# Minibinder variants against a MATH domain-containing protein

Target, a MATH domain-containing protein: MGMYTELVCAFELIKETPSHIIETLEFMSGQRDEHPDELPDHKLFSGGSRWKWMLQSDSYYFDGKTHSEIVNDTLVGGRYVTIRCNLKNYDNEIESFIEWISPFIYKKDEEYFIGYKRYEEDKEPELIFV

Starting binder: HHISPEENARLLAENLAREAEIEAQIREVLAEMTQPEIDLRAVVAAGEAGSPRAEELKQILRELFKRLKALLLADEEVRERIAWLRQQ

Backbone model:
């Protein structure tokens, strides 16, 4: 019926994160209106997936309203990503997104917890480690 | 506001059909964006990111993205209505 999955996560990007990765995230979150000049080389971006709106997608099957943003904290010099969204995950866009962004996440542990995903009919979330 | 069970079922069916139509239009726009995205990546890889062709492709994508955003907003409104109707 609905078939929505929520993604709720947060992380800091490593300082070496290429600008085209950041620009793509800004586009996906709605902070940038112009389509990126250089899309990342990853299966998430290679076809008709919902990548363009996945971080902005919203439904009424979950209690939280969608809010995704990248904040550049000029005081401490870090970029922080906060994601709360939900989408029809038809082409495993959530898994592809995590696979794509994982190398750019500043990891404080070997298995670093960043959040969860939850299918609307599941009572328990699936925890995400990178 | 109160509506009869019969009216509620009719409105729910109408909104489900409209949401399906919007979803189909979203899929169409996504499909239309695929080739320009492939072409833009090739132009940039060839070192021609500042070329007239790159700008033409970005213009195409800009227009398609405007259509996509409008559809996404319309879809959100319909989904909100569906959720409300199901709670009655």
């Amino acid at each position: 019926m609905g078939m929505y999955t929520e993604l709720v996560c947060a992380f800091e990007l490593i300082k070496e994160t290429p600008s085209h990765i950041i620009e793509t995230l800004e586009f996906m979150s709605g902070q940038r209106d112009e389509h990126p000049d250089e899309l990342p080389d990853h299966k998430l971006f290679s076809g008709g997936s919902r990548w363009k709106w996945m971080l902005q997608s919203d439904s009424y099957y979950f209690d939280g309203k969608t809010h995704s943003e990248i904040v550049n904290d000029t005081l401490v010099g870090g970029r922080y990503v906060t994601i709360r969204c939900n989408l029809k995950n038809y082409d495993n866009e959530i898994e592809s997104f995590i696979e794509w962004i994982s190398p750019f996440i500043y990891k404080k542990d070997e298995e670093y917890f960043i959040g969860y995903k939850r299918y609307e009919e599941d009572k328990e979330p699936e925890l995400i480690f990178v | 506001h109160h509506i009869s069970p019969e009216e509620n079922a009719r409105l729910l069916a109408e909104n489900l059909a409209r949401e399906a139509e919007i979803e189909a239009q979203i899929r169409e726009v996504l499909a239309e964006m695929t080739q320009p995205e492939i072409d833009l990546r090739a132009v940039v890889a060839a070192g021609e990111a500042g070329s007239p062709r790159a700008e033409e492709l970005k213009q195409i994508l800009r227009e398609l993205f405007k259509r996509l955003k409008a559809l996404l907003l319309a879809d959100e409104e319909v989904r909100e209505r569906i959720a409300w109707l199901r709670q009655q």

All structures and effects below are computed predictions, and none has been confirmed by experiment.

1. Q: What does L68A, in helix 2 of the starting binder, do to binding? A: It is predicted to impair binding. Binder L68 rests against target K52, and with alanine there the binder can no longer be placed reliably on the target. The leucine probably supplies nonpolar contact with the lysine's hydrocarbon stem that a methyl group cannot. The starting sequence remains the working design.

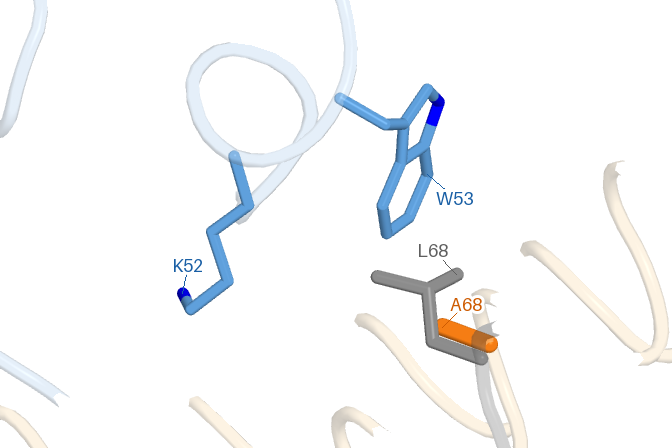
Binder edit L68A beside target K52 and W53, with the old side chain gray, the new one orange and target residues blue. These views use one predicted model apiece and draw its polar contacts as dashes; the text follows the consensus of the predictions, so the two can differ.

2. Q: Is the E37R mutant, in helix 1, expected to keep, gain or lose binding? A: It is expected to lose some binding. Binder E37 forms a hydrogen bond with target H35 and a salt bridge with target K52, while lying against H35 and L39. The arginine mutant has no dependable predicted arrangement, plausibly because it puts a positive charge beside that lysine. E37 stays.

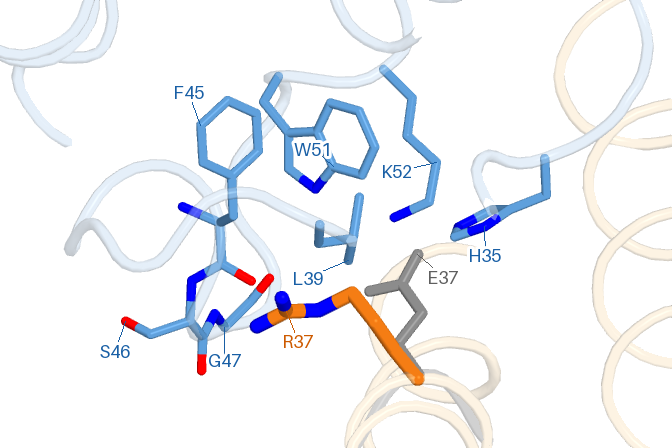
E37R laid onto the earlier design's pose, with target residues including H35, L39, W51 and K52.

3. Q: What's the binding verdict on R41A, in helix 1? A: Favorable: stronger predicted binding. Binder R41 only grazes target L39, P40 and F45, and the alanine only grazes target D37. No substantial new contact explains the gain, although removing a long, charged side chain with no good partner may let the helix settle more easily. R41A enters the working design.

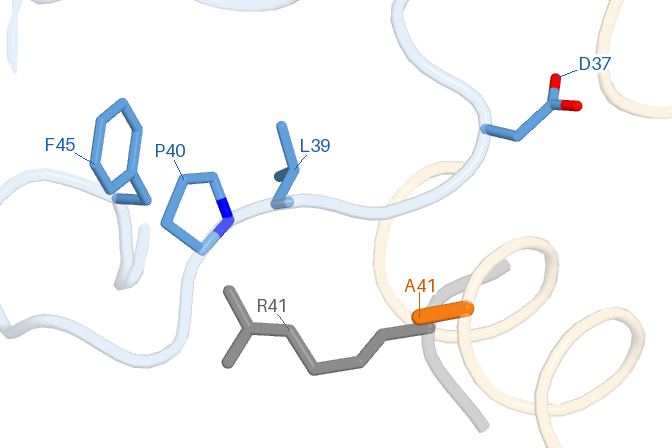
R41A with target D37, L39, P40 and F45.

4. Q: Explain what E37L, in helix 1, does to binding. A: It greatly impairs predicted binding. Leucine offers bulk similar to glutamate's, but can neither hydrogen-bond to target H35 nor pair with target K52, and the binder's placement becomes uncertain. This suggests that nonpolar contact near target L39 cannot replace the polar interactions. The edit is dropped.

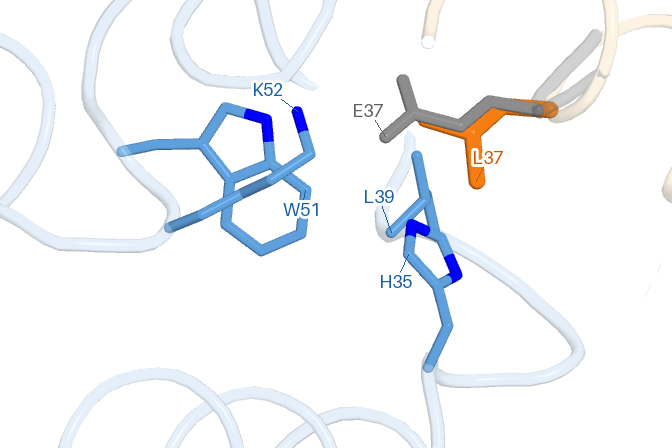
E37L overlaid on the earlier design's pose, with target H35, L39, W51 and K52.

5. Q: Should the E37A mutant keep, gain or lose binding? A: A large loss is predicted. Alanine removes both the carboxylate that engages target H35 and K52 and most of the chain that lies against target L39. Again no convincing complex emerges. Since even a small, neutral residue fares badly, the likely cause is the missing glutamate more than crowding or repulsion. The working design keeps E37.

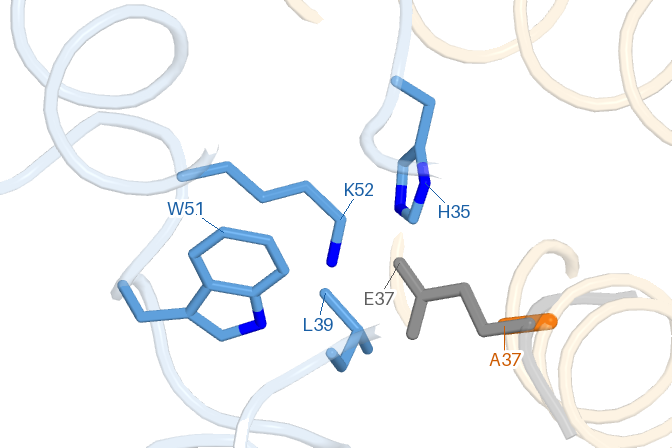
E37A overlaid on the earlier design's pose, with target H35, L39, W51 and K52.

6. Q: What's the verdict on L72F, in helix 2? A: Favorable: much stronger predicted binding. Binder L72 contacts target W53, whereas phenylalanine reaches both W53 and R50. A flat aromatic ring suits tryptophan's indole and arginine's planar guanidinium group, which may explain the gain despite the loss of a salt bridge from binder K69 to target D33. The working design becomes R41A/L72F.

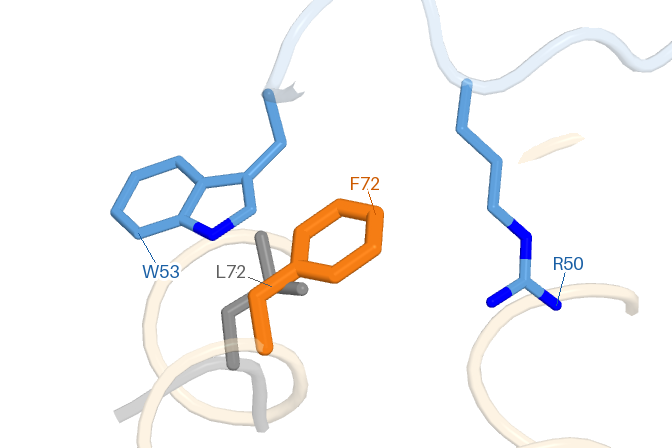
L72F with target R50 and W53.

7. Q: What does F65M, in helix 2, do to binding? A: It leaves predicted binding about unchanged. Methionine sits against target F27 and K52 just as phenylalanine does, so a sizeable hydrophobic side chain seems sufficient here. Binder L68 gains contact with target K52, and binder E80 a hydrogen bond to target Y60, without a net benefit. F65 is retained.

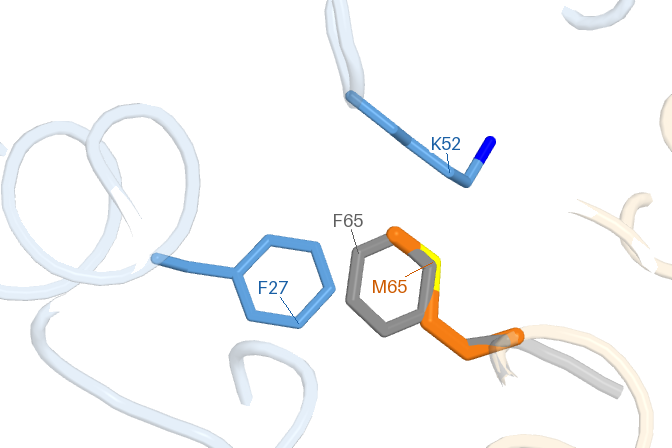
F65M with target F27 and K52.

8. Q: Is the L16Y mutant, in helix 1, likely to keep, gain or lose binding? A: It is expected to keep it. Binder L16 has no consistent contact with the target, and tyrosine merely brushes target M1. The position appears too peripheral for the larger side chain to matter, and the working design is unchanged.

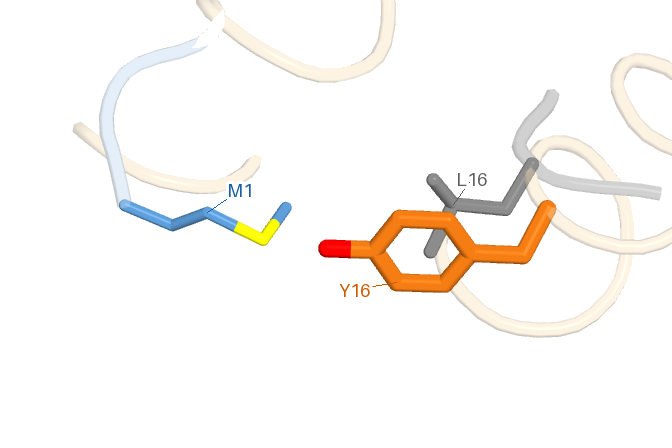
L16Y with target M1.

9. Q: What's the binding verdict on R79D, in helix 2? A: Favorable: binding is predicted to be much stronger. Binder R79 hydrogen-bonds to target Y4 and lies against Y4 and K88, but holds its positive charge close to target R50 and K88. Aspartate keeps the hydrogen bond, contacts target M3 and Y4, and forms a salt bridge with K88. Nearby, binder D75 gains a salt bridge to target K88, and binder E76 a hydrogen bond to target S57. Turning repulsion into attraction at this basic patch is the likely reason. The working design becomes R41A/L72F/R79D.

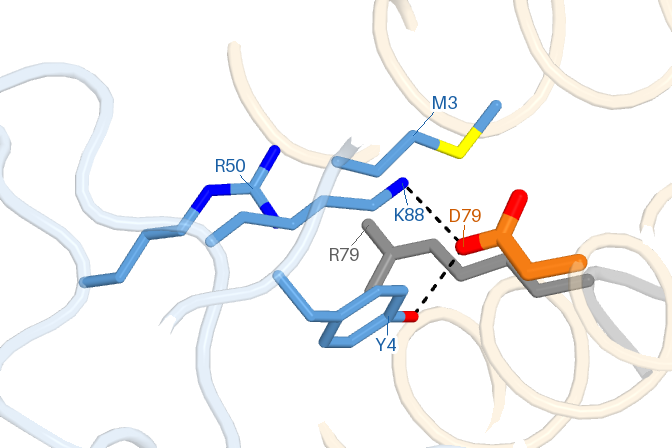
R79D with target M3, Y4, R50 and K88.

10. Q: Explain what A41S, in helix 1, does to binding. A: Computed binding stays about the same. In the working design, binder A41 now rests on target E38. Serine makes only glancing contact with target D37, E38 and L39, and binder A83 loses touch with target Y60. Either small residue seems acceptable, consistent with the idea that arginine is a burden here. A41 stays.

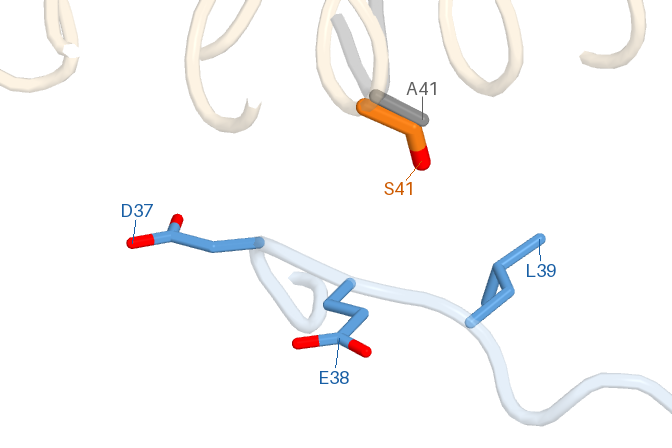
A41S with target D37, E38 and L39.

11. Q: Would the L40Y mutant, in helix 1, keep, gain or lose binding? A: It is predicted to keep it. Tyrosine preserves leucine's contact with target D37 and adds a hydrogen bond to it, but binder K58 loses its salt bridge to the same aspartate. One polar interaction may simply replace the other. The edit is not carried forward.

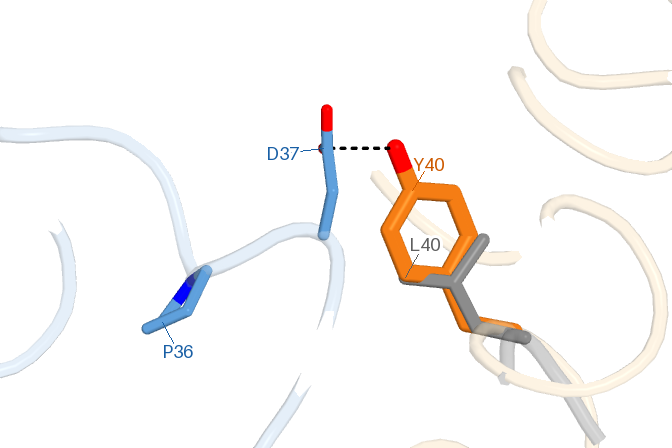
L40Y with target P36 and D37.

12. Q: What's the verdict on L30Y, in helix 1? A: Unfavorable: weaker predicted binding. Binder L30 only skims target G48, S49 and K52. Tyrosine hydrogen-bonds to the backbone of target S49, W51 and K52 and presses against S49, R50 and K52, while binder A83 loses contact with target Y60. The contacts do not explain the decline, though fitting a bulky ring against this loop could strain the rest of the interface. L30 is retained.

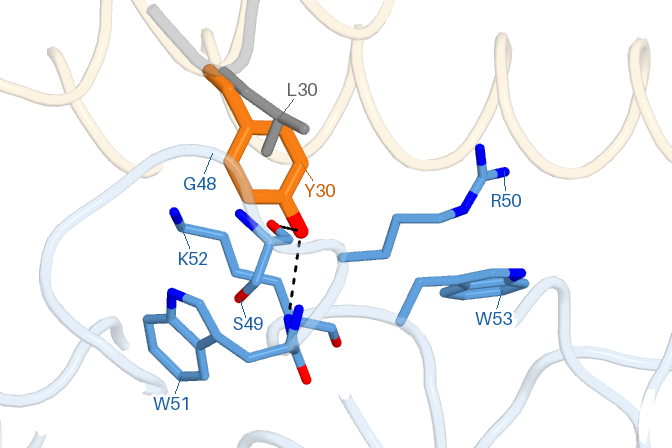
L30Y with target G48, S49, R50, W51, K52 and W53.

13. Q: What does E37D, in helix 1, do to binding? A: It impairs modelled binding. Aspartate keeps the hydrogen bond to target H35, the salt bridge to K52 and the contact with L39, but no longer nestles against H35. Binder L40, E76 and A83 lose their links to target D37, S57 and Y60, respectively. In exchange, binder R27 pairs with target D91, and binder L30 meets target G48 and S49. The shorter acid may make the binder shift to reach its partners, so length appears to matter along with charge. E37 stays.

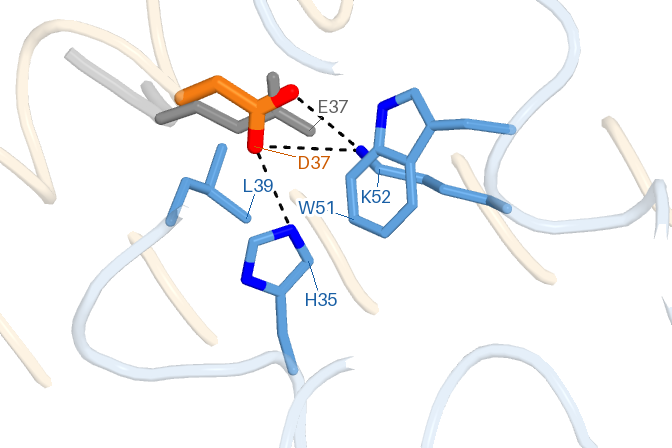
E37D with target H35, L39, W51 and K52.

14. Q: Is the K58Y mutant, in helix 2, expected to keep, gain or lose binding? A: It is expected to keep it. The lysine's salt bridge with target D37 gives way to a hydrogen bond from tyrosine, which also leans on target E34. These alternatives seem roughly equivalent, and the working design keeps K58.

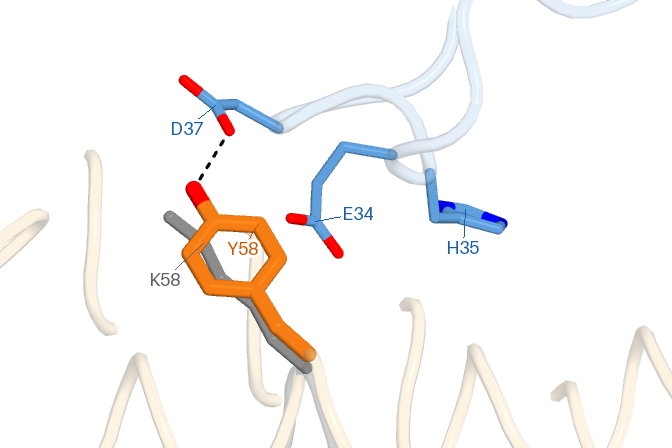
K58Y with target E34, H35 and D37.

15. Q: What's the binding verdict on F72Y, in helix 2? A: Indifferent: no real change is predicted. Both rings lie against target R50 and W53, suggesting that the aromatic surface matters and the hydroxyl adds little. New contacts from binder L30 to target G48 and from binder K58 to target E34 bring no clear advantage. F72 stays.

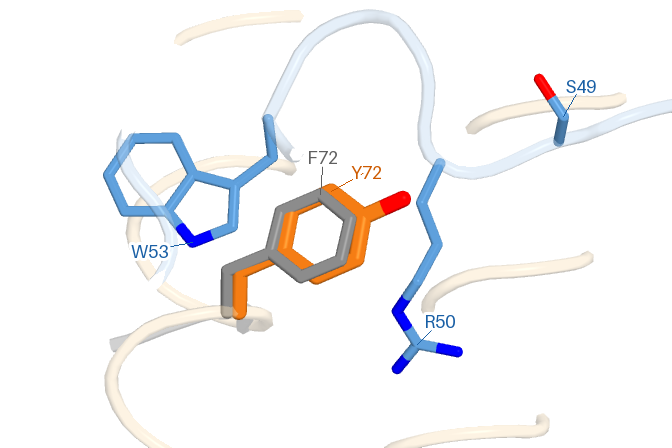
F72Y with target S49, R50 and W53.

16. Q: Explain what E76Y, in helix 2, does to binding. A: It leaves predicted binding much as it is. Binder E76 hydrogen-bonds to target W53, S57 and the backbone of D58, and also rests against D58. Tyrosine instead lies along target D58, S59 and Y60 and hydrogen-bonds to Y60. Binder L73 loses contact with target W53, as does binder A83 with target Y60. Gains and losses apparently balance, and E76 is retained.

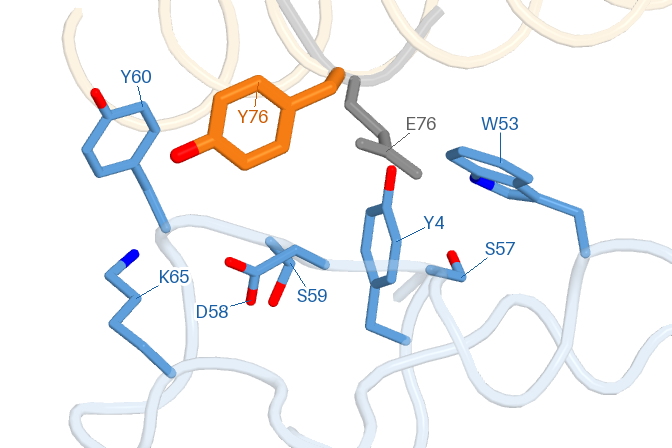
E76Y with target residues including W53, S57, D58, S59 and Y60.

17. Q: Should the E19D mutant, in helix 1, keep, gain or lose binding? A: It is predicted to keep it. Either acid forms a salt bridge with target K88, so side-chain length seems less critical than at binder position 37. Binder L68 picks up contact with target K52, and binder I82 with target M3, to little effect. The working design keeps E19.

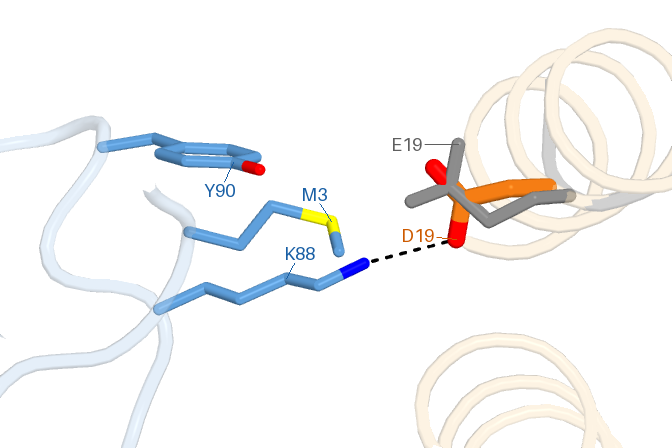
E19D with target M3, K88 and Y90.

The best design overall is R41A/L72F/R79D, with a confidently modelled interface and much stronger predicted binding than the start.

Final binder: HHISPEENARLLAENLAREAEIEAQIREVLAEMTQPEIDLAAVVAAGEAGSPRAEELKQILRELFKRLKALFLADEEVDERIAWLRQQ

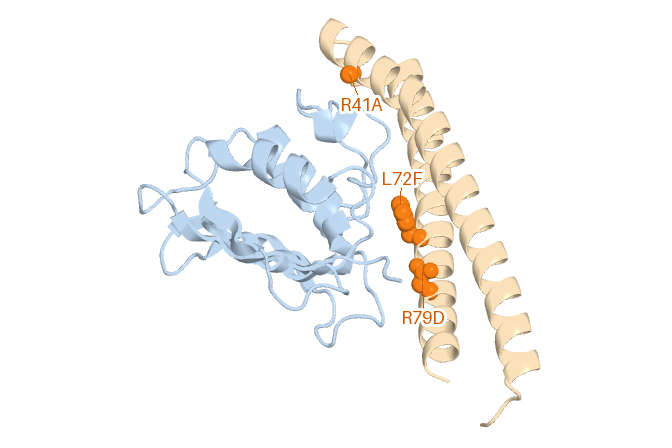
The whole final complex, with the target pale blue, the binder pale orange and the side chains changed by R41A/L72F/R79D as orange spheres.

Against this target, the predictions favor glutamate at binder position 37, reaching target H35, L39 and K52. They favor an aromatic ring, phenylalanine or tyrosine, at binder position 72 against target R50 and W53. They also favor aspartate at binder position 79, where it joins binder E19, E23 and D75 around the basic patch of target R50 and K88.

In supporting roles, the binder does well with a small residue at 41, leucine over alanine at 68, and either phenylalanine or methionine at 65. Its positions 16, 19, 40, 58 and 76 tolerate the edits tried without improving. The predictions argue against shortening, neutralizing or reversing the acid at binder position 37, against arginine at 41 or 79, and against tyrosine at 30, where added hydrogen bonds come with weaker predicted binding.